Interviewer: What is the target here, and what is the starting binder?

Designer: The target is a DUF3168 domain-containing protein from Staphylococcus, possibly one domain of it. The binder is an antibody Fv, a paired VH and VL. Residues are counted straight along each chain as shown, not by an antibody scheme. H: and L: mark the binder's heavy and light chains, and a residue without a prefix belongs to the target.

Target sequence: MQSAQFQLFNYIFKQVSALGVPVITMRDYHDDVPYPFVMIQSMTDDEHKATFDSYTGRPSATLHIWGLDDDRGAHDALYMQVHNILSDDIALDGYTLFNAQINTNVSDNDTTEQTLIHTTINVEYDAH

Starting binder: VH: QVHLVQSGSELKKPGASVKVSCKASGYTFTEESMKWVRQAPGQGLEWMGWILIEYEIPAYAQGFTGRFVFSLDTSVDTAFLEISSLKTEDTGIYYCATTLSDIDLPTWKIPSVKSVWGRGTLVTVSS VL: QSVLTQPPSASGTPGQSVNISCSGSSSLLGKRGVYWYQQLPGTAPKLLIYRTNKRPSGVPDRFSGSKSDTSASLAISGLRSEDEADYYCATIVNPLRIKLFGGGTKLTVL

Here is the predicted structure of the unmutated complex.
């Protein structure tokens, strides 16, 4: 049986990939991935969520949606689909995740050749 | 420093199987992906697919979704390419490759990228 | 078949400049970055250019890249004999993020 964090990553990867957009990790950010795409941030990356999660049994994830500034409606539609996936109760092997707590931040990123819309989604769940 | 060391040449008959190894060193193996590339004799490069190592999620290019399997042994930082039911048209050099990058947060700039390739494994399939 | 088209060969003399072209549909090249790979004789490929015009660590600035909606170009200035190699363009194809290679260009330095 894999940990809740491992299973949550695989769940999100599978569900978001089924939307028909590219899904990557931070390790693939250097690639020229076609917009829009979703990045799932690993719990074992330099982010500090892994240390917080381990003591409470609260599995968590950080997602990033990157899109072009020229189609904000499509970006919002993708965000809503991802948000709906994250909001549901999740049945894992040996865990039930519920009571999703979602925080979203949207910003423009102009450090590239194009202005990008960058949406960051943080989610935490209760688990039993 | 960063190396991908591939197994030696293989001579096989049609219908056999082969397992090509790619041992990584000098970086955290599980944090990266591994890519596989085929080059038939006298031909160009052909991207076979990749595997996301930490979560063991493979992706295969069209034409490589059947007899080709990417696998791992993370205890020895090694990726494998398995080819079953070998055909003569499977003859070629098989490369493993990875790309290492830095990402500067919170700017999301990419200050450096380093591409690392194995030297290739020649697989010859003949009757 | 390959949908990125490269000339099968190119040539130049030491010290001059050469451009290697890579043609494709706007769906492949229009809003996508291009990769360039160098393969010296008898060796593994090496990444020269990513995201159309970025160089990895250790790649000299005499290698540069550019792109339009249907064409990409690798420029090599100050040609040297060690630049004699095969050169491949590539793009990423969705949804699986698999790279698609061009057919390759053999560069001869005379």
């Amino acid at each position: 049986m894999q940990s809740a964090q491992f299973q949550l990553f695989n769940y999100i990867f599978k569900q978001v990939s089924a939307l028909g957009v590219p899904v990557i990790t931070m390790r693939d950010y250097h690639d020229d991935v076609p917009y829009p795409f979703v990045m799932i941030q690993s719990m074992t990356d330099d982010e500090h969520k892994a240390t917080f999660d381990s003591y409470t049994g609260r599995p968590s994830a950080t997602l990033h949606i990157w899109g072009l500034d020229d189609d904000r409606g499509a970006h919002d539609a993708l965000y809503m689909q991802v948000h709906n996936i994250l909001s549901d109760d999740i049945a894992l092997d040996g865990y039930t995740l519920f009571n999703a707590q979602i925080n979203t931040n949207v910003s423009d990123n102009d450090t590239t050749e194009q202005t990008l819309i960058h949406t960051t989604i943080n989610v935490e769940y209760d688990a039993h | 420093q960063v190396h991908l060391v591939q197994s030696g040449s293989e001579l096989k008959k049609p219908g056999a199987s082969v397992k090509v190894s790619c041992k990584a060193s000098g970086y955290t193996f599980t944090e990266e992906s591994m890519k596989w590339v085929r080059q038939a004799p006298g031909q160009g490069l052909e991207w076979m697919g990749w595997i996301l190592i930490e979560y063991e999620i493979p992706a295969y290019a069209q034409g490589f979704t059947g007899r080709f399997v990417f696998s791992l042994d993370t205890s020895v930082d090694t990726a494998f390419l398995e080819i079953s039911s070998l055909k003569t048209e499977d003859t070629g050099i098989y490369y493993c490759a990875t790309t290492l990058s830095d990402i500067d947060l919170p700017t999301w700039k990419i200050p450096s990228v380093k591409s690392v390739w194995g030297r290739g494994t020649l697989v010859t399939v003949s009757s | 078949q390959s949908v990125l088209t490269q000339p099968p060969s190119a040539s130049g003399t030491p010290g001059q400049s050469v451009n290697i072209s890579c043609s494709g549909s706007s769906s492949l090249l229009g809003k996508r970055g291009v990769y360039w790979y160098q393969q010296l004789p008898g060796t593994a490929p090496k990444l020269l250019i990513y995201r159309t015009n970025k160089r990895p660590s250790g790649v000299p600035d005499r290698f540069s890249g550019s792109k339009s909606d249907t064409s990409a170009s690798l420029a090599i200035s100050g040609l040297r004999s060690e630049d004699e190699a095969d050169y491949y363009c590539a793009t990423i194809v969705n949804p699986l993020r698999i790279k698609l290679f061009g057919g390759g260009t053999k560069l001869t330095v005379l």

Interviewer: What does the site look like?

Designer: It has two characters. One part is greasy and aromatic: F6, F9 and F13 on a helix, M26 and Y29 on another, and M39, H64 and W66 on strands. The other is a loop running from H30 to P34, with acidic D31 and D32, beside a second loop around G20 to T25.

In the starting model the heavy chain covers the greasy part. H:W108 in CDR-H3 sits among M26, Y29, M39, H64, W66 and H118, while H:Y55 in CDR-H2 rests on F6 and F9. The light chain covers the acidic loop, with L:R97 forming salt bridges to D28 and D31. All of these structures, and every binding outcome we discuss, come from computation; nothing has been measured at the bench.

Interviewer: The first variant carries L:N53V, near CDR-L2, and L:K99A in CDR-L3. How does it fare?

Designer: Predicted binding is essentially unchanged, so the starting design remains the incumbent. L:N53 has only a marginal contact with E113, and L:K99 a marginal one with D31. Valine and alanine lose even those. Probably neither original side chain contributes much in this pose, so there is little to lose.

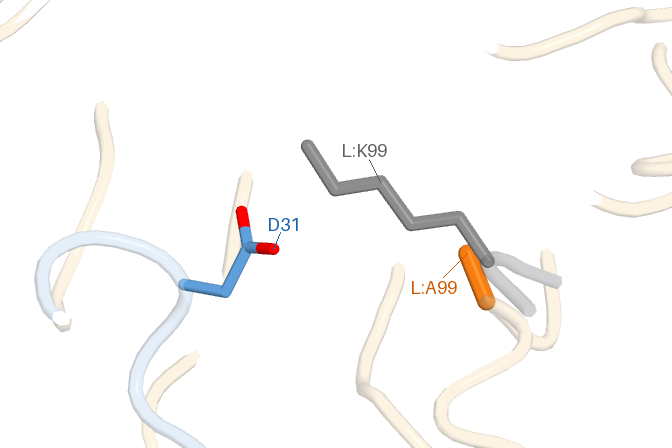
Close-up of L:K99A, with the old side chain in gray, the new one in orange and target residue D31 in blue. Throughout, dashed lines are the polar contacts of just the one model drawn; the text follows the consensus of the predictions, so the two can differ.

Interviewer: Next come three heavy-chain substitutions, H:Y55G + H:W108Y + H:I110T. What happens?

Designer: Predicted binding is greatly reduced, and the incumbent stays. The model finds no reliable placement for this variant, so there are no new contacts to compare. What is at stake is clear from the old ones: H:Y55 on F6 and F9, H:W108 in its aromatic pocket, and H:I110 against Y29 and H30. All three substitutions shrink the side chain, and the likely cause is lost nonpolar contact. Which one matters most can't be told from this trio.

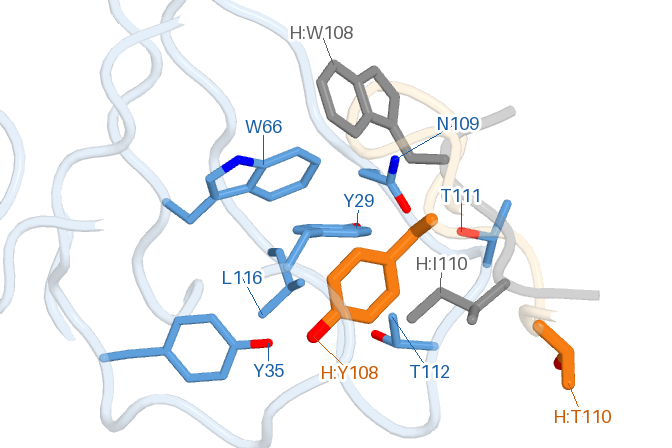
H:W108Y and H:I110T laid onto the earlier design's pose, near target residues Y29, W66 and L116.

Interviewer: Then H:E54Y in CDR-H2, H:L105W in CDR-H3 and L:I92R in CDR-L3, all together?

Designer: This variant is predicted to destabilize the complex, and it is set aside. H:E54 gives up hydrogen bonds to S42 and T44, and the tyrosine lies against F6, M43 and T44 instead. H:W105 gains a fuller contact with M26, and L:R92 forms a salt bridge with D31. Yet L:Y35 loses its hydrogen bond to D31, and L:R51 loses two to the loop's backbone. One reading is that the new contacts don't repay the lost polar ones, though the blame can't be divided among the three.

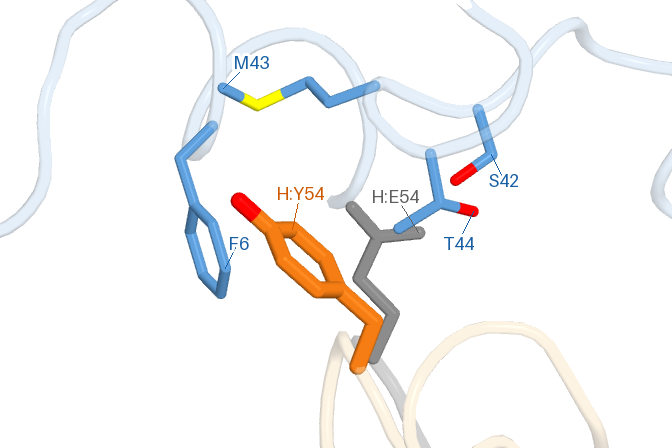
Close-up of H:E54Y beside target residues F6, S42, M43 and T44.

Interviewer: What about H:T99Y + H:I110A, both in CDR-H3?

Designer: It brings a large drop in predicted binding, so the incumbent holds. Again no trustworthy pose emerges. Before the change, H:T99 touches H30 and H:I110 touches both Y29 and H30. The pair puts a bulky ring at one position and trims a greasy side chain at the other. Either could upset the loop's fit, and the pairing leaves that open.

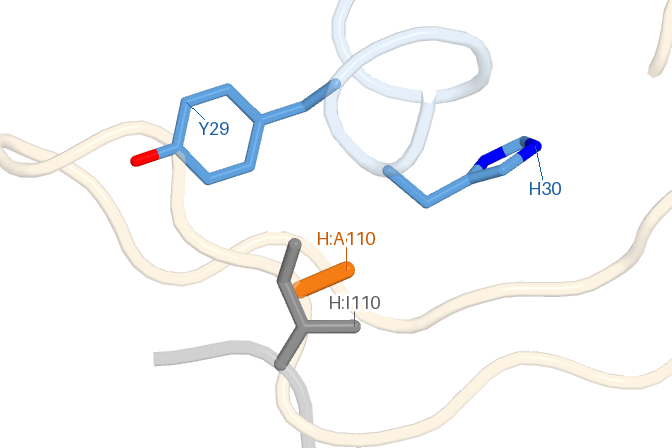
H:I110A laid onto the earlier design's pose, near target residues Y29 and H30.

Interviewer: The next variant joins H:E31Y in CDR-H1, H:Y55I in CDR-H2 and H:W108H in CDR-H3. Does the complex hold?

Designer: Not according to the model, which predicts it to be strongly destabilized. The incumbent is kept. H:E31 trades its salt bridge with R27 for contact between the tyrosine and R27 and T44. H:I55 shifts from F6 and F9 to F9 and F13. H:H108 makes a hydrogen bond to Y29 but keeps only Y29 and W66 from the old pocket, adding L116. A smaller, more polar ring is plausibly a poor filler for a greasy pocket, but the other two substitutions may share in the loss.

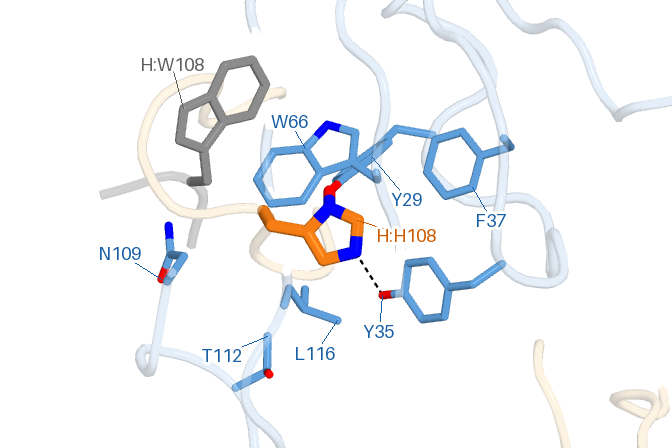
Close-up of H:W108H among target residues Y29, W66 and L116.

Interviewer: Now a single substitution, L:Y50I, in the light-chain framework next to CDR-L2. What does it do?

Designer: Predicted binding is improved, and L:Y50I is carried forward in a new incumbent. The contacts don't readily explain it. Tyrosine grazes H30, and isoleucine grazes H30 and D31. Nearby, L:R51 drops its hydrogen bonds to the backbones of Y29 and D31, while H:S33 gains one to D28. On paper that is no obvious gain, so the cause stays open.

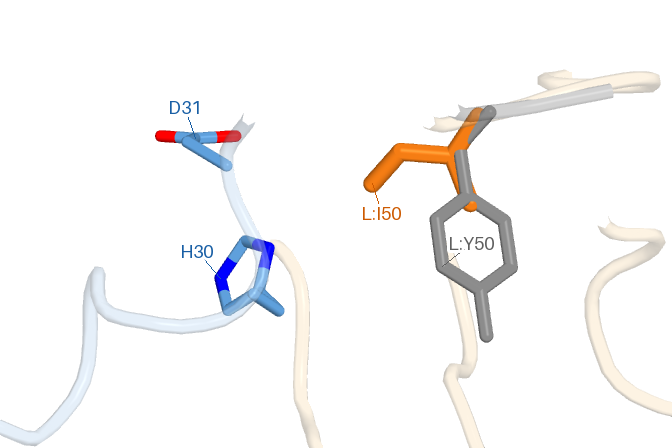
Close-up of L:Y50I near target residues H30 and D31.

Interviewer: H:S101T adds just one methyl group in CDR-H3. Is that a small matter?

Designer: No, predicted binding falls sharply, and the incumbent is retained. Serine and threonine both touch H30, and threonine even shows a hydrogen bond to it. The one loss is the hydrogen bond from L:R51 to the H30 backbone. That seems too little to account for so large a drop. The extra methyl may crowd a tight spot, but the contacts don't show it.

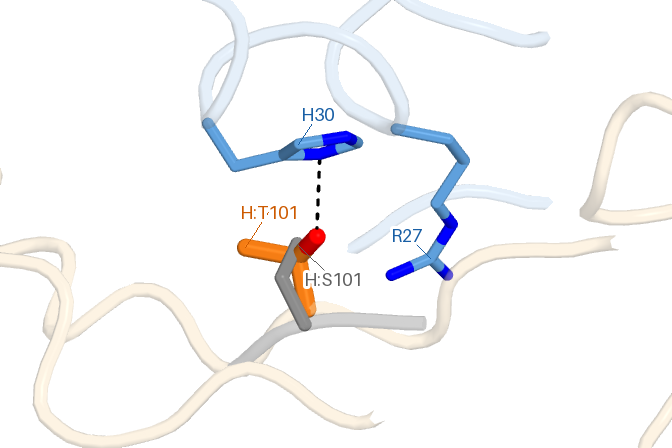
Close-up of H:S101T near target residues R27 and H30.

Interviewer: What comes of H:E56Q in CDR-H2 with L:I92N in CDR-L3?

Designer: Predicted binding stays level, and the incumbent doesn't change. Position H:56 has no steady contact before or after. L:I92 leans on D31 and P34, whereas asparagine forms hydrogen bonds to D31 and to the D32 backbone. At the same time, H:S33 loses its hydrogen bond to D28. The gains and losses in polar contacts may roughly cancel.

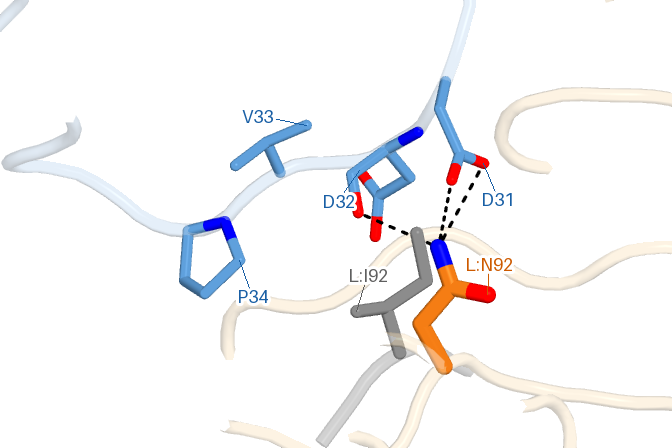
Close-up of L:I92N beside target residues D31, D32, V33 and P34.

Interviewer: And L:Y35H, in CDR-L1?

Designer: It makes no real difference to predicted binding, so L:Y35 remains. Tyrosine hydrogen-bonds to D31 and to the D32 backbone. Histidine reaches the D31 backbone instead and rests on D31, while L:R51 loses its bond to the H30 backbone. Both side chains are aromatic and can hydrogen-bond, which may be why the swap is tolerated.

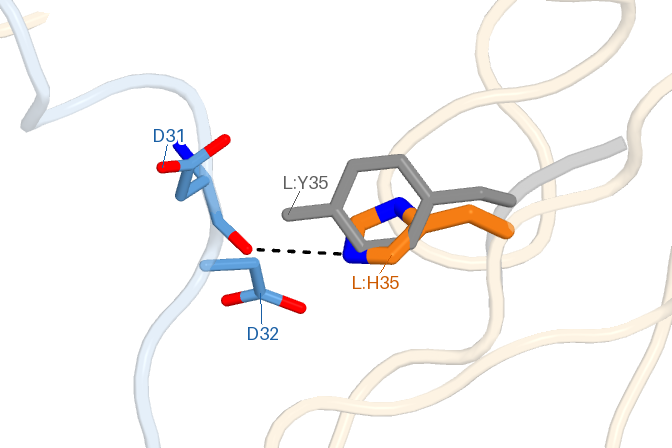
Close-up of L:Y35H near target residues D31 and D32.

Interviewer: The next variant pairs H:T99V in CDR-H3 with L:P95N in CDR-L3. What is the verdict?

Designer: The pair is predicted to stabilize the complex, and both substitutions join L:Y50I in the new incumbent. H:V99 keeps the contact with H30. The visible change is at L:95, where proline touches nothing steadily but asparagine hydrogen-bonds to the G20 backbone and rests on V21 and P22. A polar side chain reaching exposed backbone is a reasonable explanation, though the pairing can't prove it.

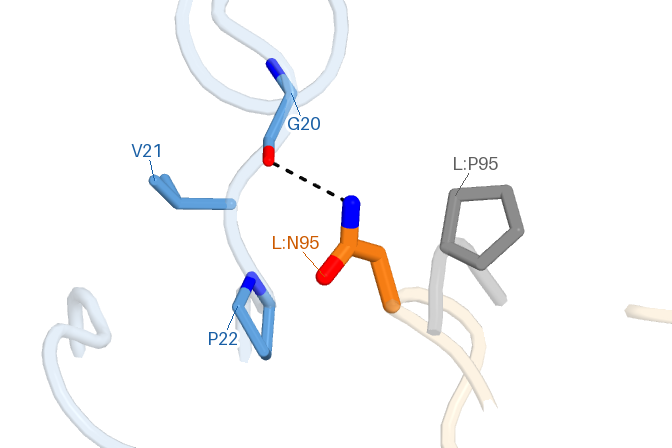
Close-up of L:P95N beside target residues G20, V21 and P22.

Interviewer: L:R97 makes salt bridges. What if it becomes tryptophan, L:R97W?

Designer: Predicted binding is reduced, and arginine stays. It contacts I24, D28 and V33, with salt bridges to D28 and D31. Tryptophan still touches all four of those residues and hydrogen-bonds to the V23 backbone, but it cannot form the salt bridges, and L:N95 loses its contact with P22. Lost charge or added bulk could each be responsible.

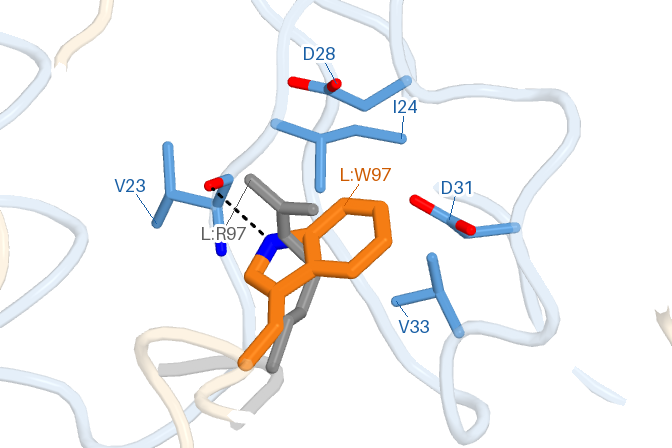
Close-up of L:R97W among target residues V23, I24, D28, D31 and V33.

Interviewer: How about H:E54S together with L:N95G?

Designer: That variant does worse in the prediction, so neither substitution is kept. H:E54 loses its hydrogen bonds to S42 and T44, and serine only grazes F6. L:N95 loses its bond to the G20 backbone, and glycine leaves little more than a brush with P22 and V23. Both shortened side chains give up polar contacts, a likely cause, but their shares can't be separated.

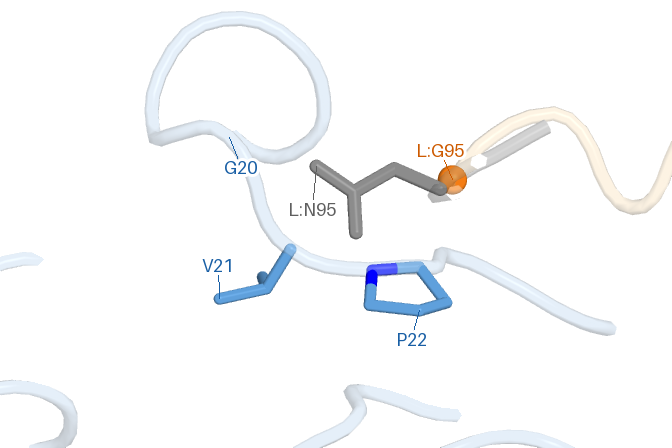
Close-up of L:N95G near target residues G20, V21 and P22.

Interviewer: Back to L:97, this time as L:R97N. Does a small polar residue work?

Designer: It comes out about even with the incumbent, which therefore stays. Asparagine keeps contact with I24 and a hydrogen bond to D31, but gives up D28 and V33. Since both salt bridges go without a predicted penalty, charge at L:97 seems dispensable. That makes bulk the likelier problem with tryptophan.

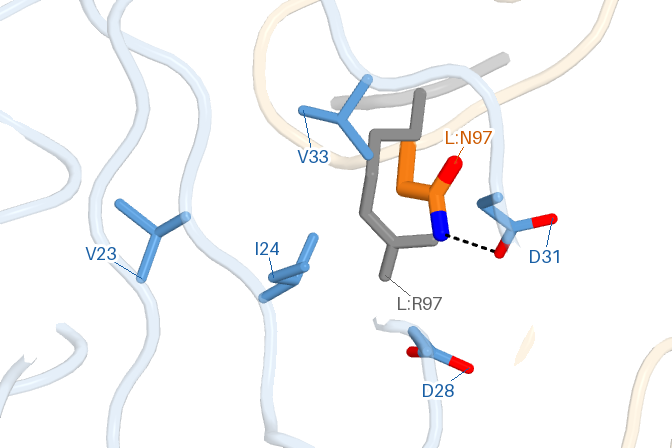
Close-up of L:R97N among target residues V23, I24, D28, D31 and V33.

Interviewer: And L:G33A in CDR-L1 with L:I92V and L:R97L in CDR-L3?

Designer: Predicted binding is improved, and all three are carried forward. L:A33 has a backbone hydrogen bond to D32 and rests on it, where glycine only skims it. L:V92 contacts D32 and P34 lightly, and L:L97 keeps just V33. Nearby, L:R32 gains a salt bridge with D32. Firmer contact with D32 may help, but no variant separates the three.

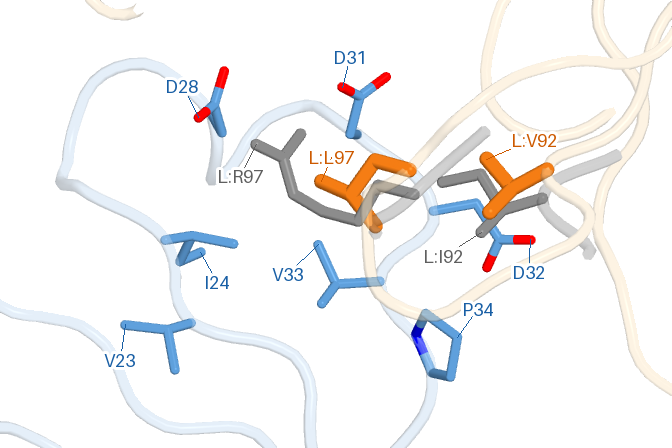
Close-up of L:I92V and L:R97L beside target residues D31, D32, V33 and P34.

Interviewer: So which design stands at the end?

Designer: The last incumbent, which carries H:T99V, L:G33A, L:Y50I, L:I92V, L:P95N and L:R97L. Its predicted binding is far better than the starting design's, and the model is confident in its interface. Whether it binds in reality is unknown.

Final binder: VH: QVHLVQSGSELKKPGASVKVSCKASGYTFTEESMKWVRQAPGQGLEWMGWILIEYEIPAYAQGFTGRFVFSLDTSVDTAFLEISSLKTEDTGIYYCATVLSDIDLPTWKIPSVKSVWGRGTLVTVSS VL: QSVLTQPPSASGTPGQSVNISCSGSSSLLGKRAVYWYQQLPGTAPKLLIIRTNKRPSGVPDRFSGSKSDTSASLAISGLRSEDEADYYCATVVNNLLIKLFGGGTKLTVL

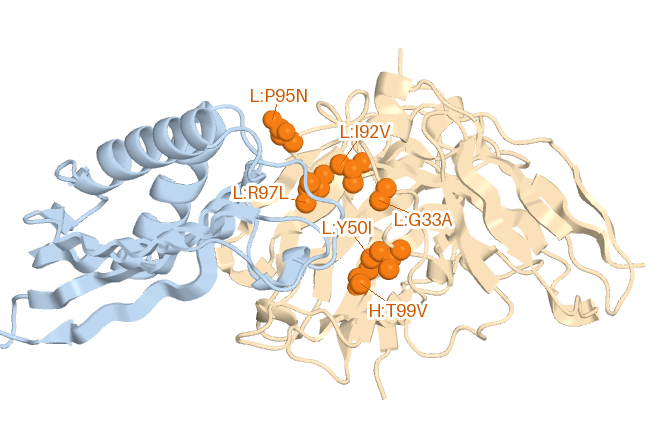
The whole final complex, with the target in pale blue, the binder in pale orange and the side chains that differ from the start as orange spheres.

Interviewer: What does this target want from a binder?

Designer: On the greasy side, the predictions favor large nonpolar or aromatic side chains: tryptophan at H:108, tyrosine at H:55 and isoleucine at H:110. Every variant that replaces any of them does far worse, though always in combination. Near H30, they favor a compact H:99, with valine in an improving pair and tyrosine in a failing one. H:S101 is best left alone, since even threonine is heavily penalized by itself. H:E54 also looks worth keeping, as both replacements sit in weaker combinations.

On the loop side, isoleucine at L:50 has the clearest support, because it is tested alone. Asparagine at L:95 suits the G20 backbone, with the caveat that it is only tested in pairs. L:97 tolerates asparagine and accepts leucine within an improving trio, but tryptophan there is best avoided. At L:92, valine belongs to that same trio, asparagine to a neutral pair and arginine to a weaker trio, so adding positive charge opposite D31 is no sure gain. L:35 works about equally well as tyrosine or histidine.

The broad lesson is to fill the greasy pocket fully, keep CDR-H3 compact around H30, and meet the loops with modest side chains. A new contact in a model is not, by itself, a sign of better predicted binding.